# Side-chain preferences of a nanobody against an acyl carrier protein

The surface covered by the nanobody was a largely helical face of an acyl carrier protein from Alphaproteobacteria, where exposed hydrophobic side chains lay among acidic ones.

Target sequence: MNMDTVSERMSRVMAAKMQVAPDRITSSARLDELGATSIDMVETIMALEDEFKVEIPDAAAEKFHTVGDVEAFLSSRERMKRESSETAPGPNLAR

Starting nanobody: DVQLQASGGGSVQAGGSLRLSCVASQNVARFRLTGWYRQVPGSQRERVALIYRGVPLYAGSVEGRFTISRDNAKNSIYLQMNNLKPEDSAVYYCRAKSSGDYWGQGTQVTVSS

Structure prediction before any mutation:
């Protein structure tokens, strides 16, 4: 099973799709400084969606400026998925 | 289970034109990404031109010379290649991706100087 952290999984996908050394993928690294073109970012976004089984809306992707921005989005979605499966709230249904 | 059939390759002189076609077994509008990639033996497959959510995107080396388009009625994706250069010689592959990721078998383009 994949026991890697969100950061490790994200970095692996980004390194492969952007063709950069993994050690350049640090939280503060700017995406445009990694050499990501629009066409590269589209493929990277789609690969991250496949890896994490999530949808990344265009509005969210437009706010990605650093690797840390991407990591924060993915970490939030992974936390929500875990909370939804473990503590699914039972709202009082309409009468 | 999506099938992609690429065609339209051939040999041309530098400065010439070719039009590649890719016919899908399903409606091409359903895919979030459709497009063309190319590969020279011994190198990694590179991005050429993509349509992502209806927006065409191009590699810098082909922008202004190549045009990607779709014809949903014919389930087809096209790449019009103008002002061809010897460095454009490659096998060109079409791709269609949504949750599934499908590739054509490729069509050879050879540009002589």
């Amino acid at each position: 099973m994949n026991m890697d952290t969100v950061s490790e999984r994200m970095s692996r996908v980004m390194a492969a799709k952007m063709q950069v050394a993994p050690d350049r993928i640090t939280s503060s690294a700017r995406l445009d400084e990694l050499g990501a073109t629009s066409i590269d970012m589209v493929e990277t976004i789609m690969a991250l969606e496949d890896e994490f089984k999530v949808e990344i809306p265009d509005a969210a992707a437009e706010k990605f400026h650093t690797v840390g921005d991407v990591e924060a989005f993915l970490s939030s979605r992974e936390r929500m998925k875990r909370e939804s499966s473990e503590t699914a709230p039972g709202p009082n249904l309409a009468r | 289970d999506v099938q992609l059939q690429a065609s339209g390759g051939g040999s041309v002189q530098a400065g010439g034109s070719l039009r590649l076609s890719c016919v899908a077994s399903q409606n091409v509008a359903r895919f979030r990404l459709t497009g063309w990639y190319r590969q020279v033996p011994g190198s990694q497959r590179e991005r050429v031109a993509l349509i992502y959510r209806g927006v065409p995107l191009y590699a810098g080396s082909v922008e202004g010379r190549f045009t990607i388009s779709r014809d949903n009625a014919k389930n087809s994706i096209y790449l019009q290649m103008n002002n061809l250069k010897p460095e454009d010689s490659a096998v060109y592959y079409c791709r269609a991706k949504s949750s599934g990721d499908y590739w054509g078998q490729g069509t050879q383009v050879t540009v002589s100087s």

Initially, binder Leu33, Leu50, Tyr52 and Leu57 covered a patch formed by target Ile39, Val42 and Met46. Binder Arg32, Arg47, Arg53, Arg95 and Lys97 paired with the surrounding carboxylates. All structures and binding effects described here were computed, and experiments would be required to confirm them.

Each step introduced substitutions into the working design, the best nanobody up to that point, and was judged against it.

## 1. p.Leu50Tyr and p.Tyr52Leu

The first step exchanged two CDR2 side chains: Leu50, which rested on target Ile39, and Tyr52, which covered target Val42 and Met46. The modelled interaction became much weaker, and the nanobody could not be placed reliably. Since composition was unchanged, the location of each side chain presumably mattered.

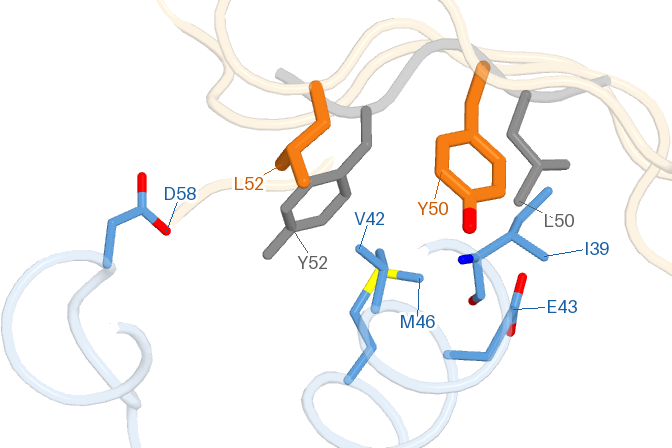
Binder p.Leu50Tyr and p.Tyr52Leu near target Ile39, Val42 and Met46, with old side chains gray, new ones orange and target residues blue. These views use one predicted model apiece and draw its polar contacts as dashes; a bond that most other predictions lack is treated as absent in the text.

## 2. p.Leu50Trp, p.Tyr52Gly and p.Tyr58Val

The same two patch-covering residues were replaced along with Tyr58, which grazed target Ile39. This greatly weakened the modelled interaction and left no dependable binding geometry. Tryptophan may have crowded the interface while glycine left a gap, but their effects were not separated.

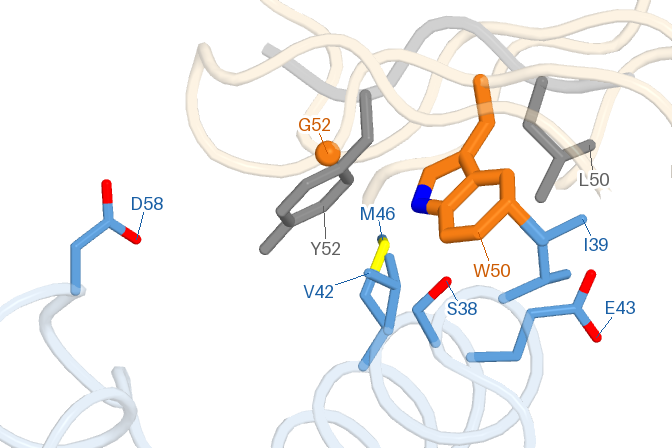
Binder p.Leu50Trp and p.Tyr52Gly near target Ile39, Val42 and Met46.

## 3. p.Leu33Met and p.Val55Lys

Leu33 in CDR1 lay against target Met46, whereas Val55 in CDR2 had no lasting partner. The modelled interaction grew stronger, and both substitutions were carried forward. Met33 still met target Met46, and binder Leu50 now also reached target Val42. Flexible methionine may have fitted the patch better, although Lys55, without steady contact, could have contributed long-range attraction to the acidic surface.

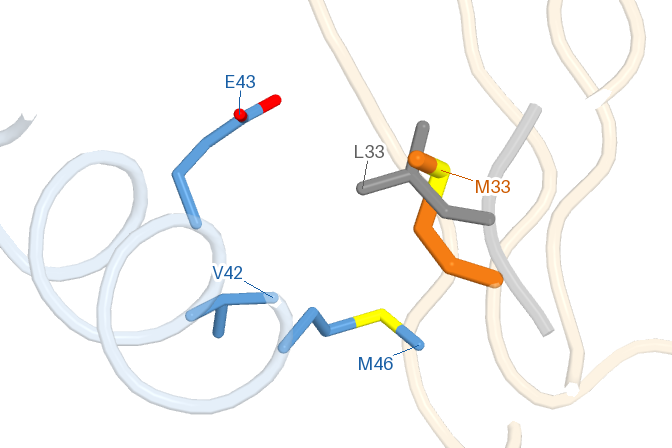
Binder p.Leu33Met beside target Val42, Glu43 and Met46.

## 4. p.Arg95Lys

Arg95 in CDR3 formed a salt bridge with target Glu43. With lysine, the modelled interaction was essentially unchanged, and the substitution was not kept. The bridge persisted, suggesting that either cation could serve.

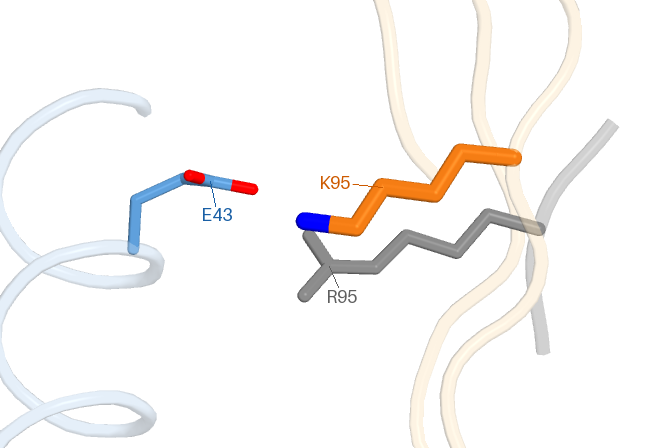
Binder p.Arg95Lys beside target Glu43.

## 5. p.Arg30Ser, p.Met33Leu and p.Ser98Asp

Of these residues, only Met33 steadily engaged the target, at Met46. A weaker modelled interaction resulted. Leu33 retained that contact and Asp98 brushed the same methionine, but binder Leu50 lost target Val42, and binder Arg53 lost a salt bridge to target Glu49. Restoring leucine may have undone the earlier packing gain, though the other substitutions also made the binder less positive.

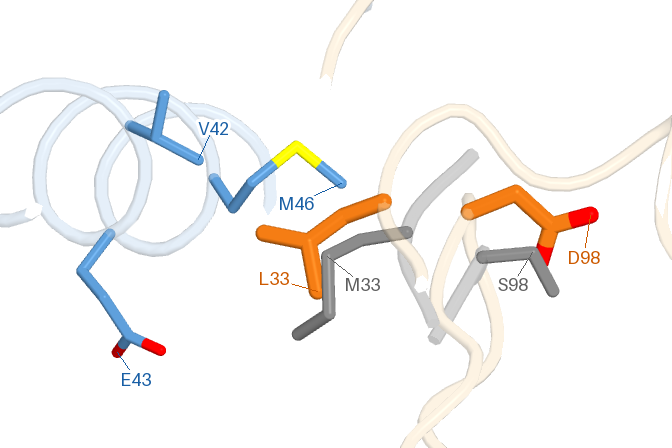
Binder p.Met33Leu and p.Ser98Asp near target Val42, Glu43 and Met46.

## 6. p.Arg32Lys and p.Met33Ile

In CDR1, Arg32 paired with target Glu49 and Met33 leaned on target Met46. Replacing both weakened the modelled interaction. The new residues kept those partners, yet the contacts from binder Leu50 to target Val42 and binder Arg53 to target Glu49 disappeared again. This recurrence suggested that a branched side chain at position 33 seated the neighbouring loop less well.

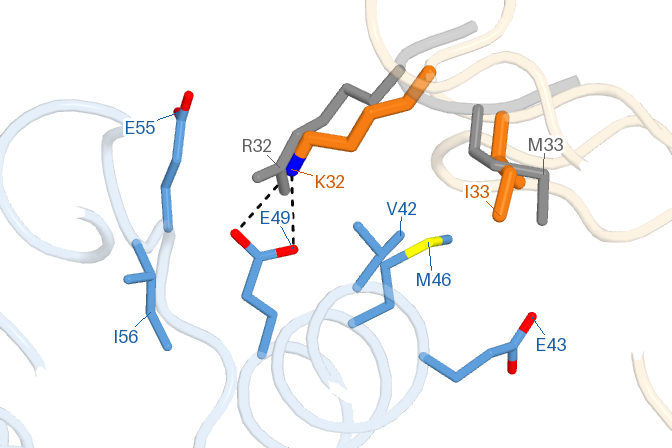
Binder p.Arg32Lys and p.Met33Ile near target Val42, Met46 and Glu49.

## 7. p.Leu50Glu and p.Tyr58Asn

Leu50 spanned target Ile39 and Val42, while Tyr58 only skimmed Ile39. The modelled interaction was far weaker, with no trustworthy arrangement of the complex. A plausible cause was the cost of burying a carboxylate against hydrophobic residues on an already acidic face.

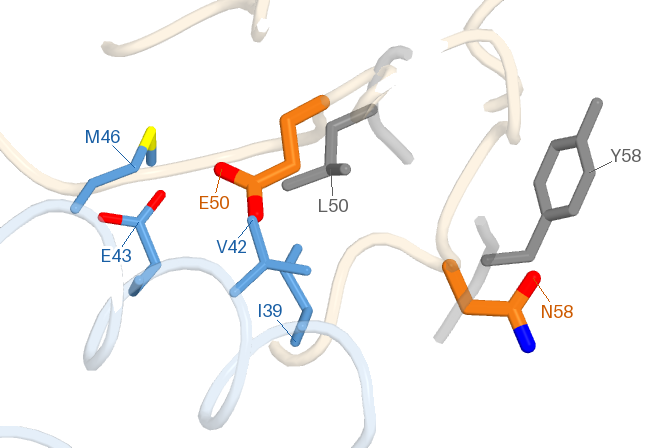
Binder p.Leu50Glu and p.Tyr58Asn near target Ile39, Val42 and Glu43.

## 8. p.Lys97Leu and p.Ser98Leu

In CDR3, Lys97 lay along target Met46 and paired with target Asp50; Ser98 had no regular partner. The two leucines gave a weaker modelled interaction. Leu97 preserved the Met46 contact, which binder Arg32 also acquired, and Leu98 remained unengaged. The added packing apparently did not repay the missing salt bridge.

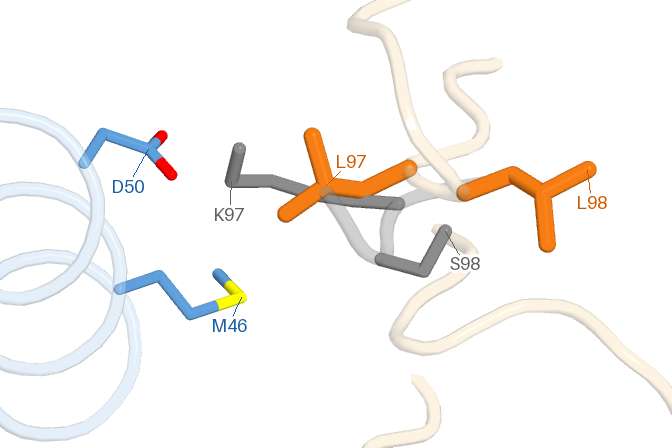
Binder p.Lys97Leu and p.Ser98Leu near target Met46 and Asp50.

## 9. p.Tyr52Phe, p.Arg95Ser and p.Ser99Leu

Tyr52 covered target Val42 and Met46, Arg95 bridged to target Glu43, and Ser99 made no persistent contact. The modelled interaction held about level, so the working design stayed.

Phe52 packed as tyrosine had, suggesting that the hydroxyl was dispensable. Neither Ser95 nor Leu99 engaged the target, and binder Lys97 lost its bridge to target Asp50. Binder Arg32 may have compensated by packing against target Met46 and hydrogen bonding to its backbone.

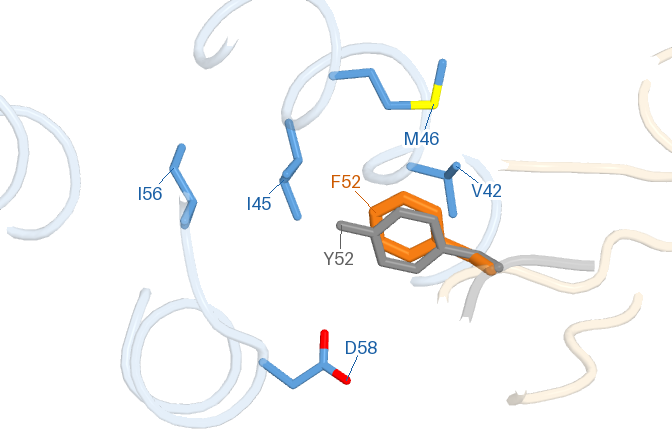
Binder p.Tyr52Phe beside target Val42, Ile45 and Met46.

## 10. p.Tyr52Met

Here only the ring over target Val42 and Met46 was replaced. The modelled interaction lost strength. Met52 reached both residues, but binder Arg53 no longer paired with target Glu49. A flat, rigid ring probably supported this part of CDR2 better than a flexible chain.

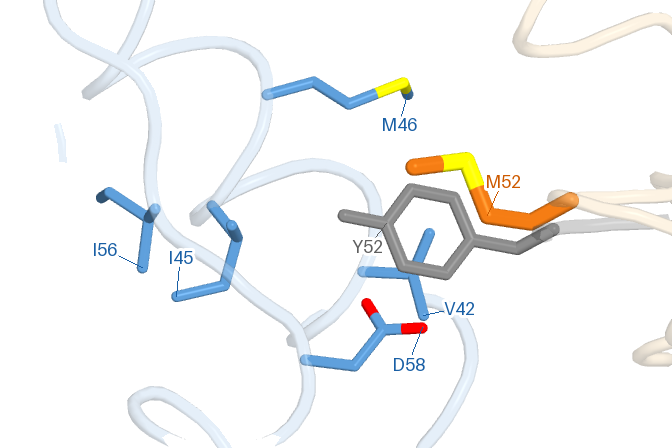
Binder p.Tyr52Met beside target Val42, Ile45 and Met46.

## 11. p.Lys97Gly

This step removed the lysine side chain that contacted target Met46 and Asp50. The modelled interaction became weaker. Gly97 scarcely reached Met46 and could form no salt bridge. Together with step 8, this implied that lysine's charge was useful, although lost packing and a looser backbone could also have contributed.

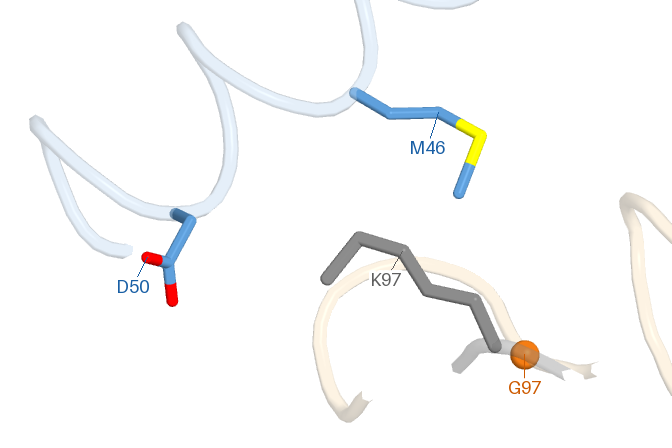
Binder p.Lys97Gly beside target Met46 and Asp50.

## 12. p.Arg32Lys, p.Tyr52Ile and p.Arg53Ser

Arg32 paired with target Glu49, and Tyr52 sat on target Val42 and Met46. Arg53 bridged target Glu49 and Asp58 and hydrogen bonded to the backbone of target Ile56. The modelled interaction weakened sharply, leaving the nanobody's placement uncertain. Losing the ring and its adjacent cation together may have deprived CDR2 of too much support.

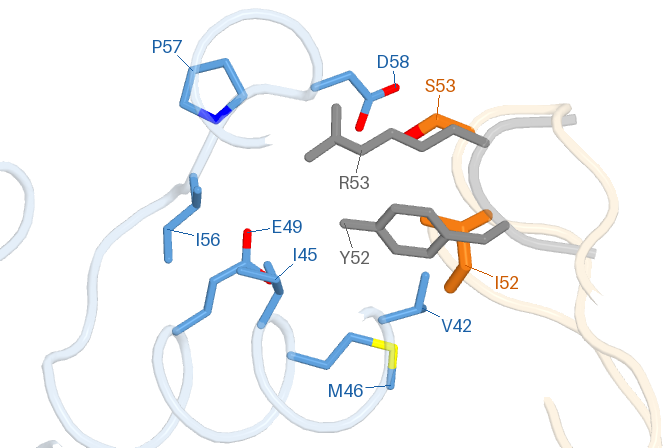
Binder p.Tyr52Ile and p.Arg53Ser near target Val42, Met46, Glu49 and Asp58.

## 13. p.Arg32Lys

Arg32, a partner of target Glu49, was now replaced alone. Lysine strengthened the modelled interaction and entered the working design. It formed the same salt bridge, so the contacts did not explain the gain. The result did point to Ile33 as the liability in step 6, and to the CDR2 substitutions in step 12.

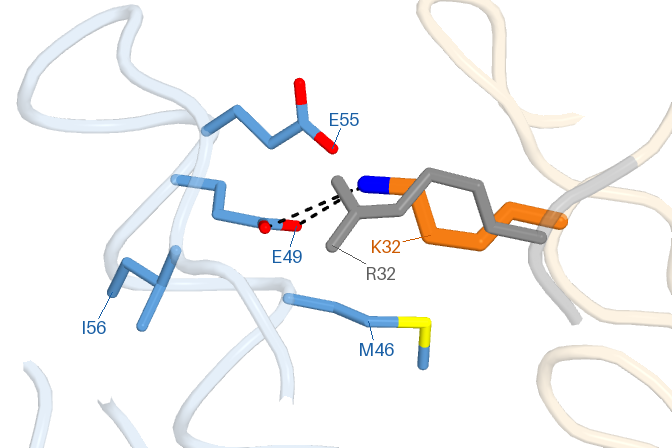
Binder p.Arg32Lys beside target Met46 and Glu49.

## 14. p.Leu50Gly and p.Ala59Ile

Leu50 pressed against target Ile39 and Val42, while Ala59 lay at the edge of Ile39. A much weaker modelled interaction followed. Gly50 and Ile59 both made only glancing contact with target Ile39. Removing leucine probably opened a cavity that extra bulk at position 59 could not fill.

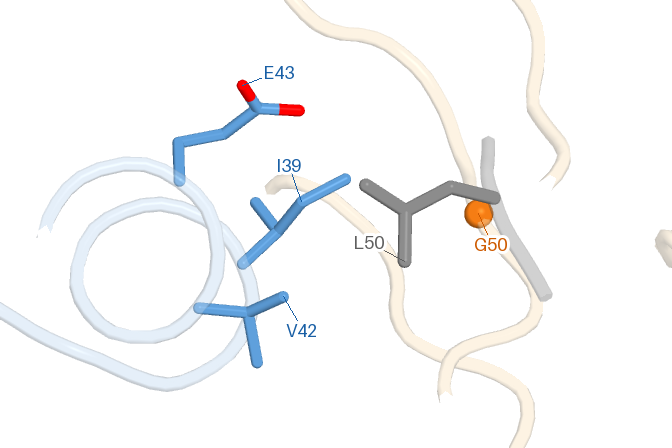
Binder p.Leu50Gly beside target Ile39, Val42 and Glu43.

## 15. p.Val28Ile, p.Arg53Lys and p.Ser98Asp

Val28 and Ser98 lacked stable contacts, whereas Arg53 by now paired with target Glu49, Glu55 and Asp58. The modelled interaction became stronger, and all three substitutions were retained.

Lys53 bridged only to target Asp58, Ile28 and Asp98 remained unengaged, and binder Lys32 gained packing against target Met46. That packing may have outweighed the lost bridges, but no single substitution could be credited.

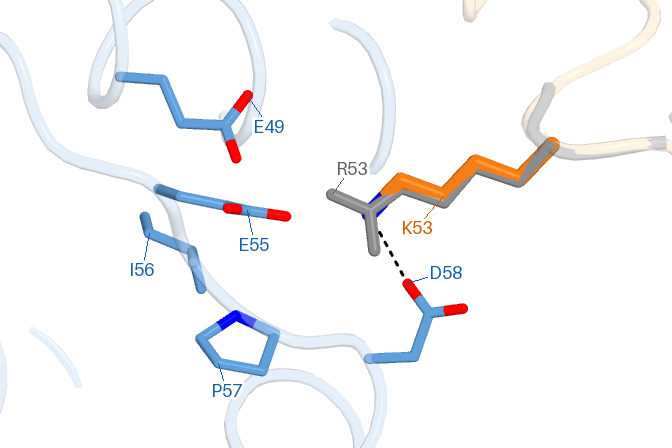
Binder p.Arg53Lys beside target Glu49, Glu55 and Asp58.

## 16. p.Lys53His, p.Tyr58Ile and p.Arg95His

Lys53 and Arg95 paired with target Asp58 and Glu43, respectively, and binder Tyr58 brushed target Ile39. The modelled interaction weakened greatly, and no reliable complex emerged. Histidine is mostly uncharged at neutral pH, so both bridges were probably compromised. Because losing Arg95 had been tolerated in step 9, position 53 or the combined loss seemed the likelier cause.

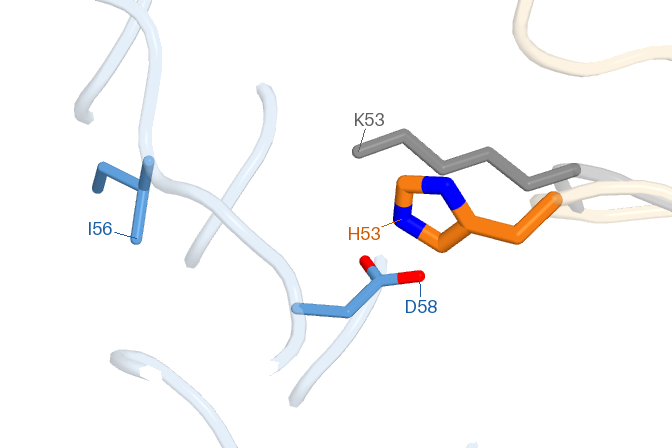
Binder p.Lys53His near target Ile56 and Asp58, with the variant superimposed on the earlier design's pose.

## 17. p.Tyr58Met

Binder Tyr58, in marginal contact with target Ile39, was replaced alone. The modelled interaction showed no appreciable change, and tyrosine was kept. Met58 was equally peripheral, suggesting that the losses in steps 2, 7 and 16 arose mainly at other positions, although different replacements had been used there.

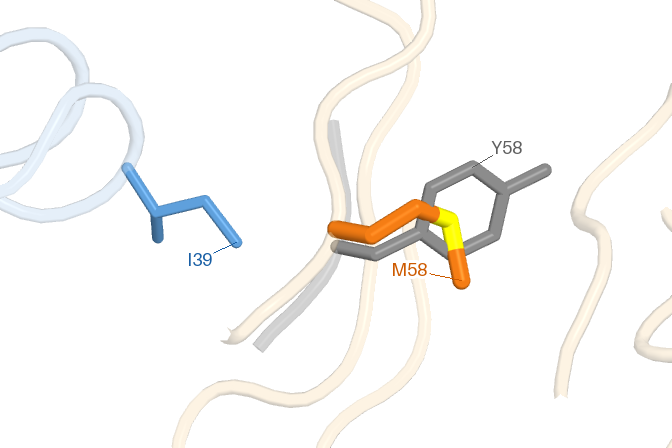
Binder p.Tyr58Met beside target Ile39.

## The resulting nanobody and the target's preferences

The best design came from step 15, and its modelled interaction was far stronger than that of the start, with a confidently predicted interface. It carried p.Val28Ile, p.Arg32Lys, p.Leu33Met, p.Arg53Lys, p.Val55Lys and p.Ser98Asp.

Final nanobody: DVQLQASGGGSVQAGGSLRLSCVASQNIARFKMTGWYRQVPGSQRERVALIYKGKPLYAGSVEGRFTISRDNAKNSIYLQMNNLKPEDSAVYYCRAKDSGDYWGQGTQVTVSS

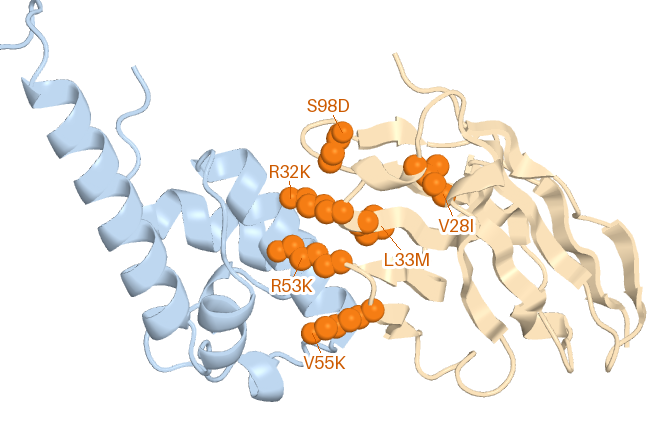
The final complex, with the target pale blue, the binder pale orange and side chains differing from the start as orange spheres.

The predictions favored a closely fitted hydrophobic cover for target Ile39, Val42 and Met46. On the binder, this meant methionine rather than a branched residue at 33, leucine at 50 and an aromatic ring at 52, flanked by Leu57, which was never varied.

Around that core they favored cations: binder Lys32, Lys53 and Lys97 facing target Glu49, Asp58 and Asp50, respectively. Binder position 95, opposite target Glu43, was more permissive. Framework Tyr37 and Arg47 also engaged target Glu43, with Arg47 reaching target Asp40 and the Lys17 backbone, but neither was tested.

The predictions disfavored removing the ring at binder position 52 or the charge at 97. Variants with a neutral residue at 53, or a bulky, acidic or absent side chain at 50, also fared poorly, though always alongside other substitutions. Overall, they favored snug central packing bordered by well-placed positive charges.